Substitutions in an antibody Fv designed against FliJ

The target was the flagellar export protein FliJ from Aliiroseovarius, possibly just one domain of it.

Target sequence: MKKQLQQLGEVSNMILDLKLADLQTVAQQIGALQAENQKVRRDQERRVHELGQTEMPDLAQYAGQDERWNAWVQTKIKARNIELAKLSAEREDRMAAARTAMGRAEVIKSLLKKKSI

Starting Fv, with each chain numbered sequentially rather than by an antibody scheme: VH: DVQLQESGPSLVKPSQTLSLTCSVTGDSITRKYWSWIRKFPGNRLEYMGYVSYVGLSYYNPSLKSRISITRDTSKNQYYLDLNSVTTEDTATYYCANDDGDYWGQGTLVTVSA VL: DIVLTQSPATLSVTPGNSVSLSCRASQSIRLALHWYQQKSHESPRLLIKYALLRVSGIPSRFRGRGRGTRFRLSINSVETEDFGMYFCQQVLRQNHTFGGGTKLEIK

The two are predicted to dock like this:
């Protein structure tokens, strides 16, 4: 009885640790993609500032190259936002799994404490 | 009552792509992680990778970039594509949920000229 | 990658006797080890989850023990239906590697 409950406690804690590690992995992936989008937005802001400070002999040609670059950037941001939505859904599922594992671990911990008292 | 069944060709020529389908009944493929495992002659098992319930995949590094595991949630199916096969890829291929509770019956794929 | 080493490669036993199968991990995997049975022409069958938890429907003569890097599967009073291959699998890291297997055969 007590030995079986202790084993169940050990396994439930290990399952919780695995679910939390899975959650941390997804959170790190989300952070990385958000940082990439932020970097691109900062690069866009820098290019706009640099253009406004430059007197150029062929501004029309430069503006056309910048327009193509911005279109490419928006395509990349859209692709990352799609992946971020997928990762956000996964994070919610992993959060639910972690809450369930935590609840089970806490129940077993409470039972072990009750038996010792 | 979850059931898995592998389907695809039993003979593939070297350098071609091996493509297999796992059909899942009794549960939605969006509710579990799904994996591919293969058994070589000589009874050695190799974990190939998984697709998560949100469609993200993991691959065994030994298979490098020649493996792809994808899914189609509307068909409740997931897939294995293994590129540039050699005779060393001859094995029985299993689909399974990644927890190991449910396995397909396995399909033997022979890679031969 | 985590390497699992199963021993012995082959184990001959007379039905009614008990056996113990070994699985060693190259680094600690805590309790993250599964045990499978595979009979000829069948798919693998999950016996033990997380080193210790017998799967529903698995006979009580199967018992898992161990943690860290050393794991054992015990089969008390082996029955004729128990002969076949046995595999361990680690599930701590994403590459859920298998051991090389132990063949349990009739003596």

All structures and binding effects here are computed predictions that would still need testing in the lab.

Round 1. The first substitution was light-chain A32K, in CDR-L1, where the alanine only grazed the target's Met14. Given lysine here, the binder was predicted to bind worse than its parent, the best design so far. The variant could not be placed on the target with confidence. A long, charged side chain probably fit poorly beside a hydrophobic stretch of helix, and Ala32 stayed.

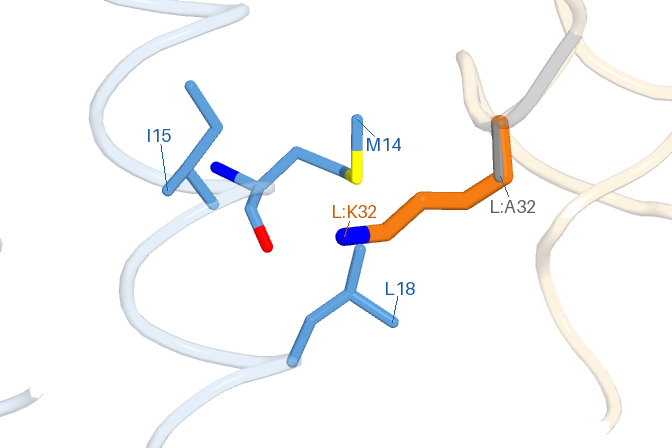
Light-chain A32K laid onto the parent's pose, with the old side chain in gray, the new one in orange and the target's Met14, Ile15 and Leu18 in blue. In every panel, a dashed line is a polar contact in that particular model; the discussion ignores those that don't recur across predictions.

Round 2. Light-chain Y50W changed a CDR-L2 tyrosine that lay against the target's Val11, Met14 and Ile15. In the computational screen, this left binding about the same. Tryptophan kept those contacts and also reached the target's Leu18. A larger aromatic ring could apparently cover this hydrophobic patch, but the added reach brought no clear benefit, so the parent kept its tyrosine.

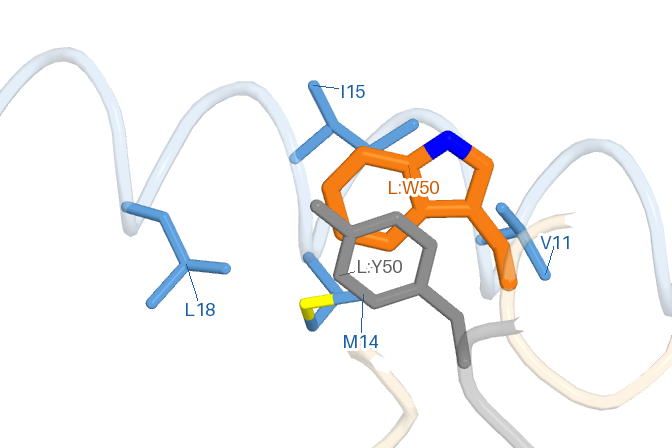
Light-chain Y50W with the target's Val11, Met14, Ile15 and Leu18.

Round 3. Light-chain Y50M replaced the same ring over the target's Val11, Met14 and Ile15. Once it was made, the binder was expected to grip more loosely than the parent. No reliable binding arrangement emerged. Methionine is hydrophobic but narrow and flexible, which suggested that the patch needed the broad, rigid face of a ring. The substitution was dropped.

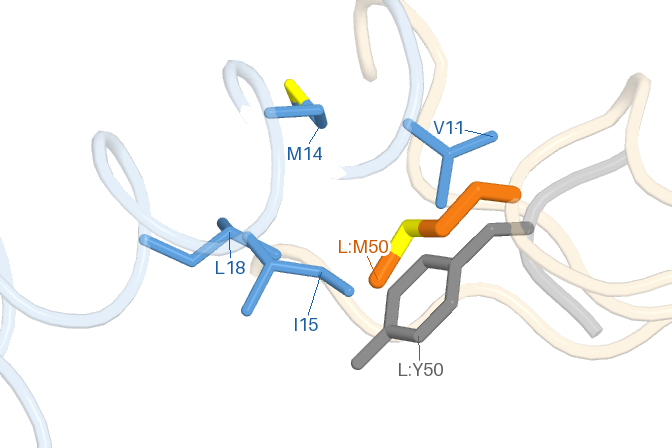
Light-chain Y50M with the target's Val11, Met14, Ile15 and Leu18.

Round 4. Light-chain L31N altered a CDR-L1 leucine that rested on the target's Glu10, Val11 and Met14. With asparagine there, the binder was predicted to bind worse. Its position on the target became uncertain. Asparagine is close to leucine in size, but its polar amide is costly to bury without hydrogen-bond partners, which valine and methionine side chains would hardly supply. That was the likely problem, and Leu31 remained.

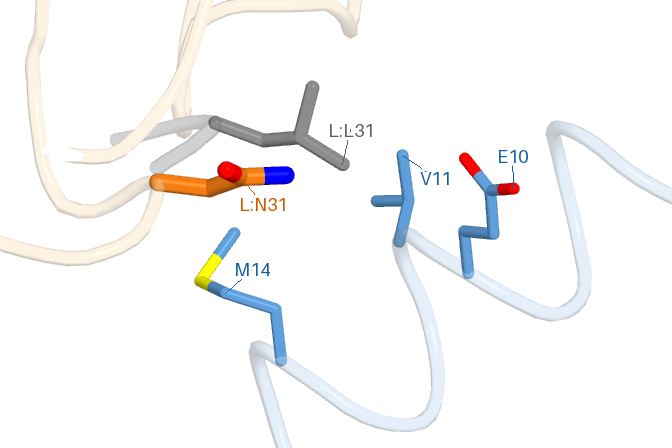
Light-chain L31N with the target's Glu10, Val11 and Met14.

Round 5. Light-chain L92F, in CDR-L3, replaced a leucine that made only glancing contact with the target's Leu18. The screen predicted stronger binding. Phenylalanine sat properly against Leu18, probably because its larger ring filled space that leucine had left open. Elsewhere in the light chain, Leu53 picked up the target's Leu8, while Leu52 lost touch with the target's Val11. This variant became the parent.

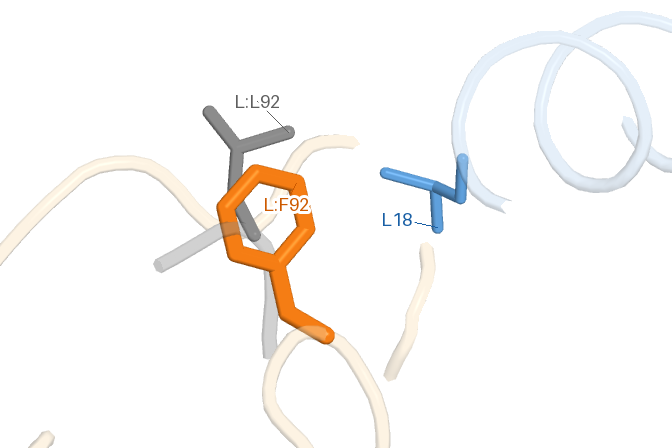
Light-chain L92F with the target's Leu18.

Round 6. Light-chain L31V shortened the leucine, which in the new parent contacted the target's Glu10 and Met14. After this change, the predicted grip was far looser than the parent's. The modelling gave no dependable complex. Valine is nonpolar, so hydrophobicity alone was evidently not enough. Being shorter and branched close to the backbone, it may have failed to reach the helix as leucine did. It was not kept.

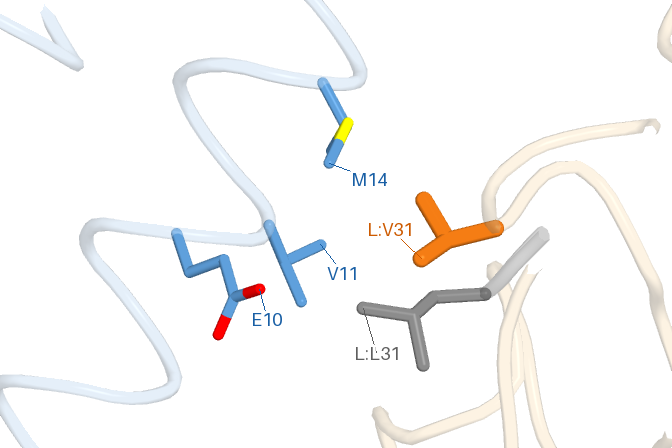
Light-chain L31V with the target's Glu10, Val11 and Met14.

Round 7. Light-chain Y50W was tried again, now alongside Phe92, with the tyrosine still covering the target's Val11, Met14 and Ile15. Given tryptophan this time, the binder was expected to bind worse. The new ring held the same contacts without reaching the target's Leu18, and light-chain Ala32 lost its contact with Met14. Perhaps the bulkier ring was harder to accommodate once Phe92 lay against Leu18. A substitution that had been neutral in one parent carried a cost in another, and Tyr50 stayed.

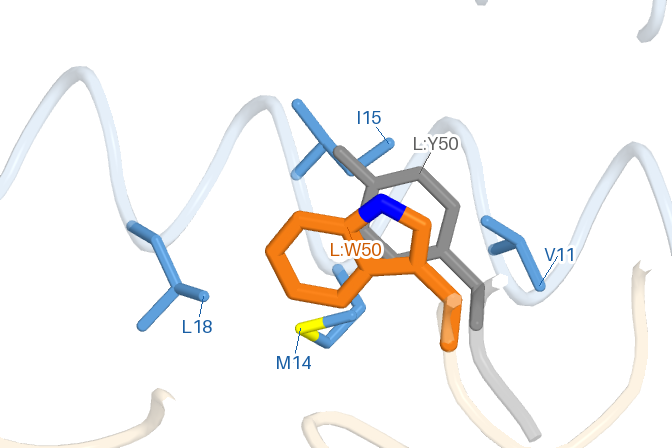
Light-chain Y50W in the Phe92 background, with the target's Val11, Met14, Ile15 and Leu18.

Round 8. Light-chain F92M exchanged the ring that leaned on the target's Leu18 for a flexible chain. In the screen, it was predicted to weaken binding. Methionine still touched Leu18, so the contacts alone did not explain the difference. A flat ring may offer a better-fitting surface while giving up less freedom of movement on binding. The parent kept Phe92.

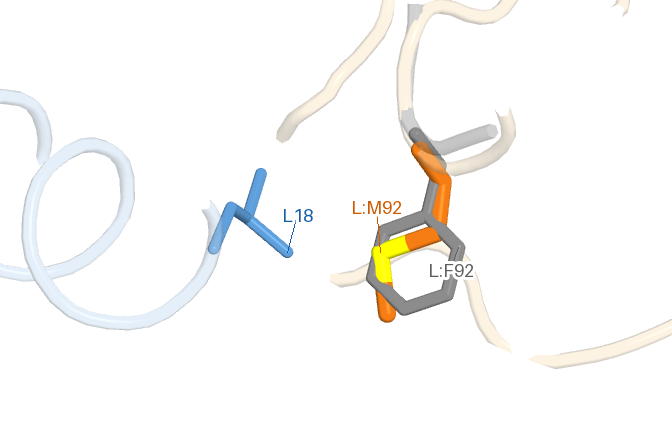
Light-chain F92M with the target's Leu18.

Round 9. Light-chain R30S removed a CDR-L1 arginine that lay along the target's Met14 and formed a salt bridge with its Asp17. With serine in place, the modelled grip was far looser than the parent's. No convincing placement was found for the variant. Serine has neither the charge to pair with Asp17 nor the length to cover Met14, and either loss could have contributed. Arg30 was retained.

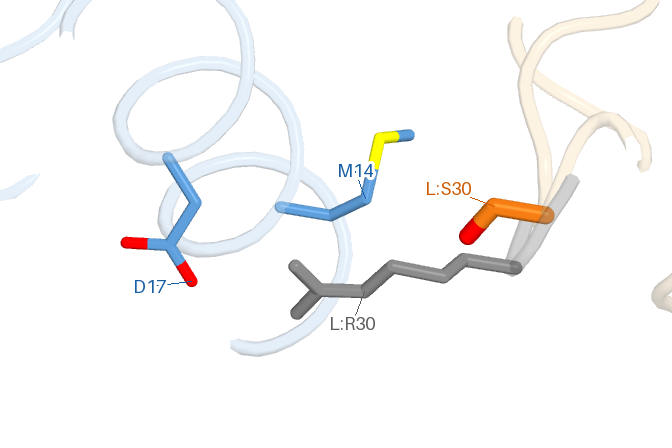
Light-chain R30S with the target's Met14 and Asp17.

Round 10. Heavy-chain D98Q changed a CDR-H3 aspartate that had no consistent contact with the target. Carrying glutamine, the binder was predicted to bind about as well as before. The new residue made no lasting contact either, so its size and charge probably mattered little to the interface. The parent went forward unchanged.

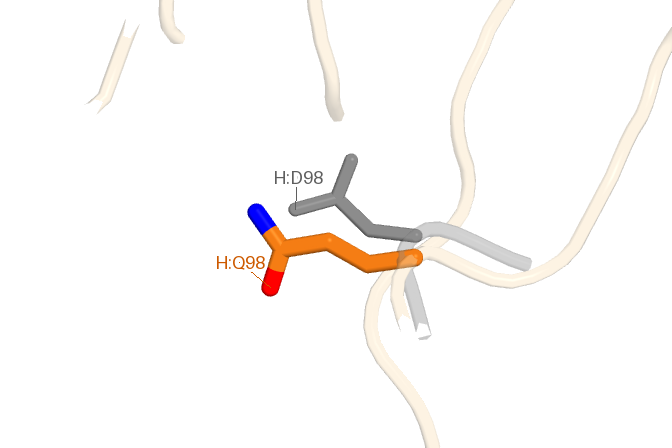
Heavy-chain D98Q, with no target residue near enough to be drawn.

Round 11. Light-chain F92Y added a hydroxyl to the ring resting on the target's Leu18. The calculations predicted that this would strengthen binding. Tyrosine kept the Leu18 contact, and no new hydrogen bond to the target appeared, so the contacts left the gain unexplained. One possibility was that the hydroxyl suited a partly exposed position while the ring went on covering the leucine. The Tyr92 variant became the parent.

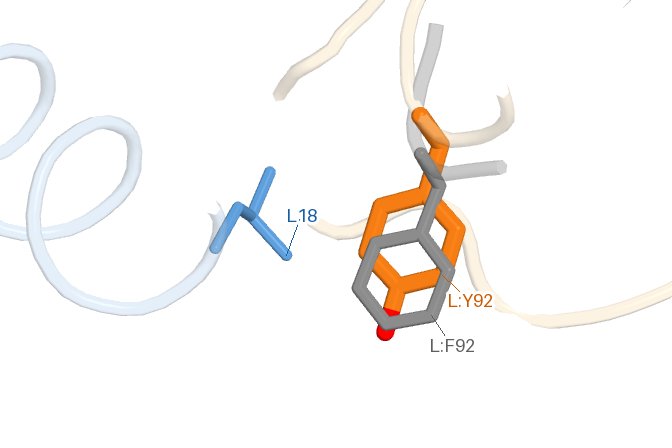
Light-chain F92Y with the target's Leu18.

Round 12. Light-chain R30K put a different positive residue in place of the arginine that touched the target's Met14 and paired with Asp17. Once it was made, the binder was expected to hold the target far more loosely than the parent did. As with serine, the binding geometry could not be established. Charge alone therefore seemed insufficient. Arginine's longer reach and flat guanidinium group, which can hydrogen-bond to both oxygens of a carboxylate, were probably what suited this spot. Arg30 stayed.

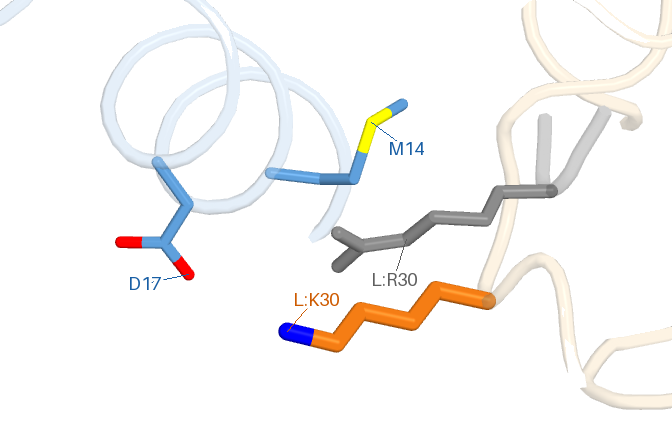
Light-chain R30K with the target's Met14 and Asp17.

Round 13. Heavy-chain L56G removed a CDR-H2 side chain that rested against the target's Glu90. With glycine there, predicted binding was worse. Position 56 no longer touched the target steadily. Heavy-chain Ser52 and the backbone of heavy-chain Tyr53 both lost hydrogen bonds to the target's Asp93, and Tyr53 also left the target's Ala97, although light-chain Leu31 regained contact with Val11. Losing the side chain and adding backbone flexibility may have unsettled the whole loop. Leu56 was kept.

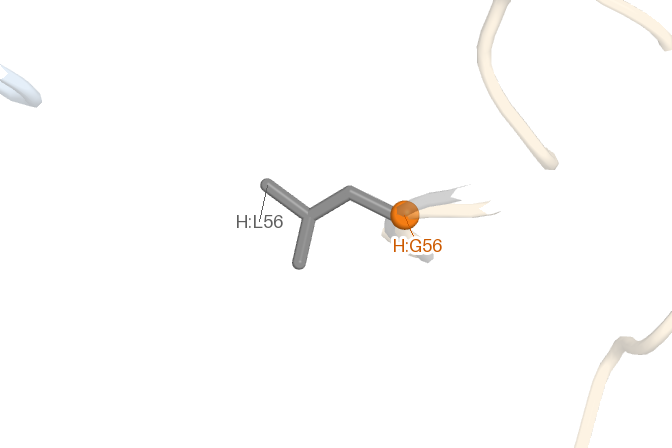
Heavy-chain L56G, with the old binder laid onto the new pose and no target residue near enough to be drawn.

Round 14. Heavy-chain Y53R replaced a CDR-H2 tyrosine that contacted the target's Ala96 and Ala97 and hydrogen-bonded through its backbone to Asp93. In the screen, it was predicted to strengthen binding by a large margin. Arginine gave up the alanine contacts, lay against Asp93 and formed a salt bridge with it. Heavy-chain Tyr33 and Ser52 switched their hydrogen bonds from Asp93 to the target's Glu90, and heavy-chain Val54 gained contact with the target's Ala89. A positive side chain likely suited this acidic stretch of helix, and the rearranged hydrogen bonds may have helped too. This variant became the parent.

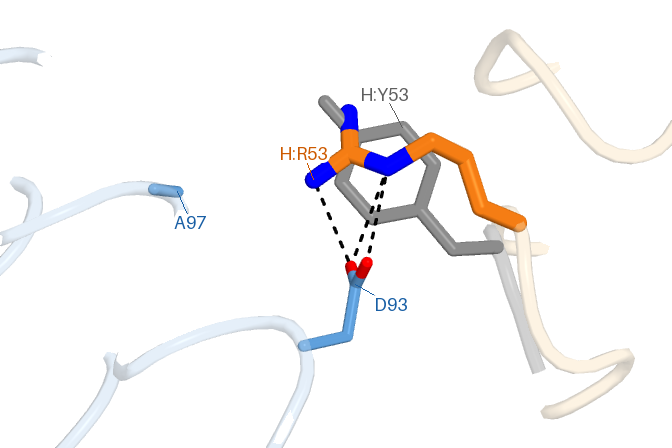
Heavy-chain Y53R with the target's Asp93 and Ala97, the old binder laid onto the new pose.

Round 15. Light-chain L31I swapped the leucine touching the target's Glu10, Val11 and Met14 for its isomer. After the swap, the expected grip was far looser than the parent's. Isoleucine kept only Met14, and neighbouring light-chain Arg30 lost both its Met14 contact and its salt bridge to Asp17. Heavy-chain Val54 also came away from the target's Asp93. New contacts did not compensate: heavy-chain Tyr33 hydrogen-bonded to Asp93, heavy-chain Leu56 met the target's Lys86, and light-chain Ala32 met Leu18. Like valine, isoleucine branches next to the backbone, so shape was the likely cause. Leu31 stayed.

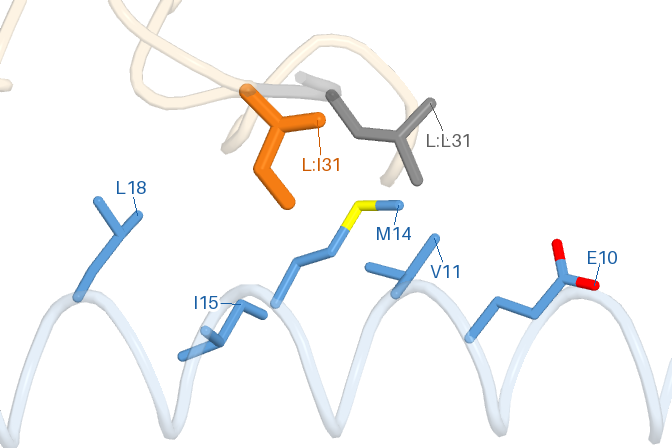
Light-chain L31I with the target's Glu10, Val11, Met14, Ile15 and Leu18.

Round 16. Light-chain Y92E replaced the ring on the target's Leu18 with an acidic side chain. Given glutamate, the binder was predicted to bind worse. The new residue only brushed Leu18, although heavy-chain Tyr50 gained a hydrogen bond to the target's Arg94 and heavy-chain Leu56 reached the target's Leu87. A carboxylate was probably a poor cover for a leucine, and Tyr92 was retained.

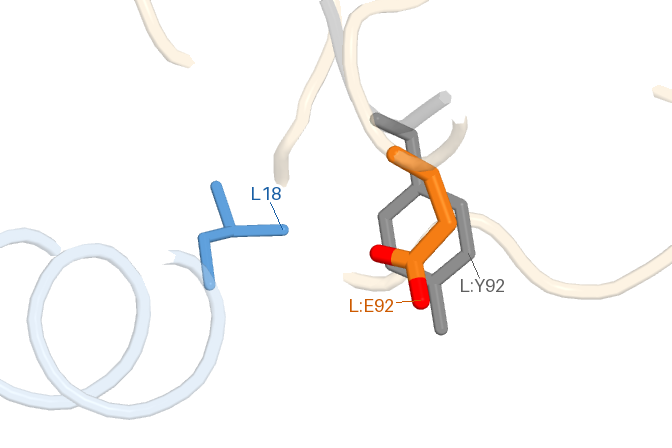
Light-chain Y92E with the target's Leu18.

The best design overall was the one from round 14, carrying heavy-chain Y53R and light-chain L92Y, the latter reached by way of phenylalanine. It was predicted to bind far better than the starting Fv, with a confidently modelled interface.

Final sequence: VH: DVQLQESGPSLVKPSQTLSLTCSVTGDSITRKYWSWIRKFPGNRLEYMGYVSRVGLSYYNPSLKSRISITRDTSKNQYYLDLNSVTTEDTATYYCANDDGDYWGQGTLVTVSA VL: DIVLTQSPATLSVTPGNSVSLSCRASQSIRLALHWYQQKSHESPRLLIKYALLRVSGIPSRFRGRGRGTRFRLSINSVETEDFGMYFCQQVYRQNHTFGGGTKLEIK

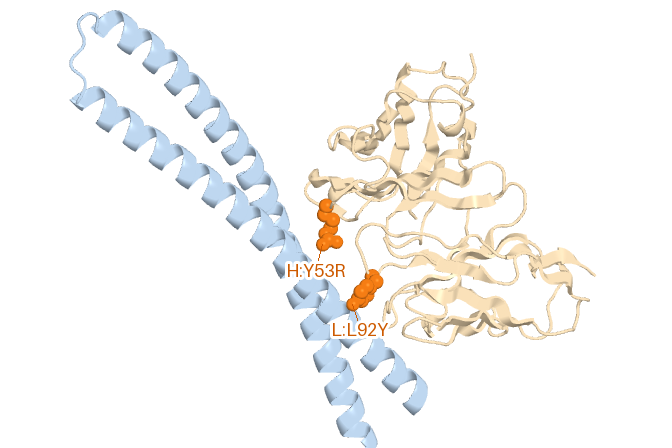
The final complex, with the target in pale blue, the binder in pale orange and the side chains that differ from the start as orange spheres.

For this target, the predictions favor a binder that covers the hydrophobic strip of Val11, Met14, Ile15 and Leu18 and meets nearby acidic residues with arginine. On the light chain, that means leucine at 31, tyrosine at 50, an aromatic ring at 92 (tyrosine did best) and arginine at 30 for the target's Asp17. Alanine was preferred to lysine at 32. Light-chain Leu52, Leu53 and Arg67 also contacted the target, the last through a salt bridge to Glu10, but were never varied.

On the heavy chain, the predictions favor arginine at 53 for the target's Asp93 and leucine over glycine at 56, beside the target's Glu90. Tyr33 and Ser52 supplied hydrogen bonds to Glu90 and Val54 added nonpolar contact, though none of these was substituted.

The modelling argues against charged or small polar side chains on the hydrophobic strip, methionine in place of the aromatic rings, and tryptophan at light-chain 50 alongside Phe92. It also warns against trusting conservative swaps in CDR-L1, where lysine for Arg30 and valine or isoleucine for Leu31 were among the largest predicted losses.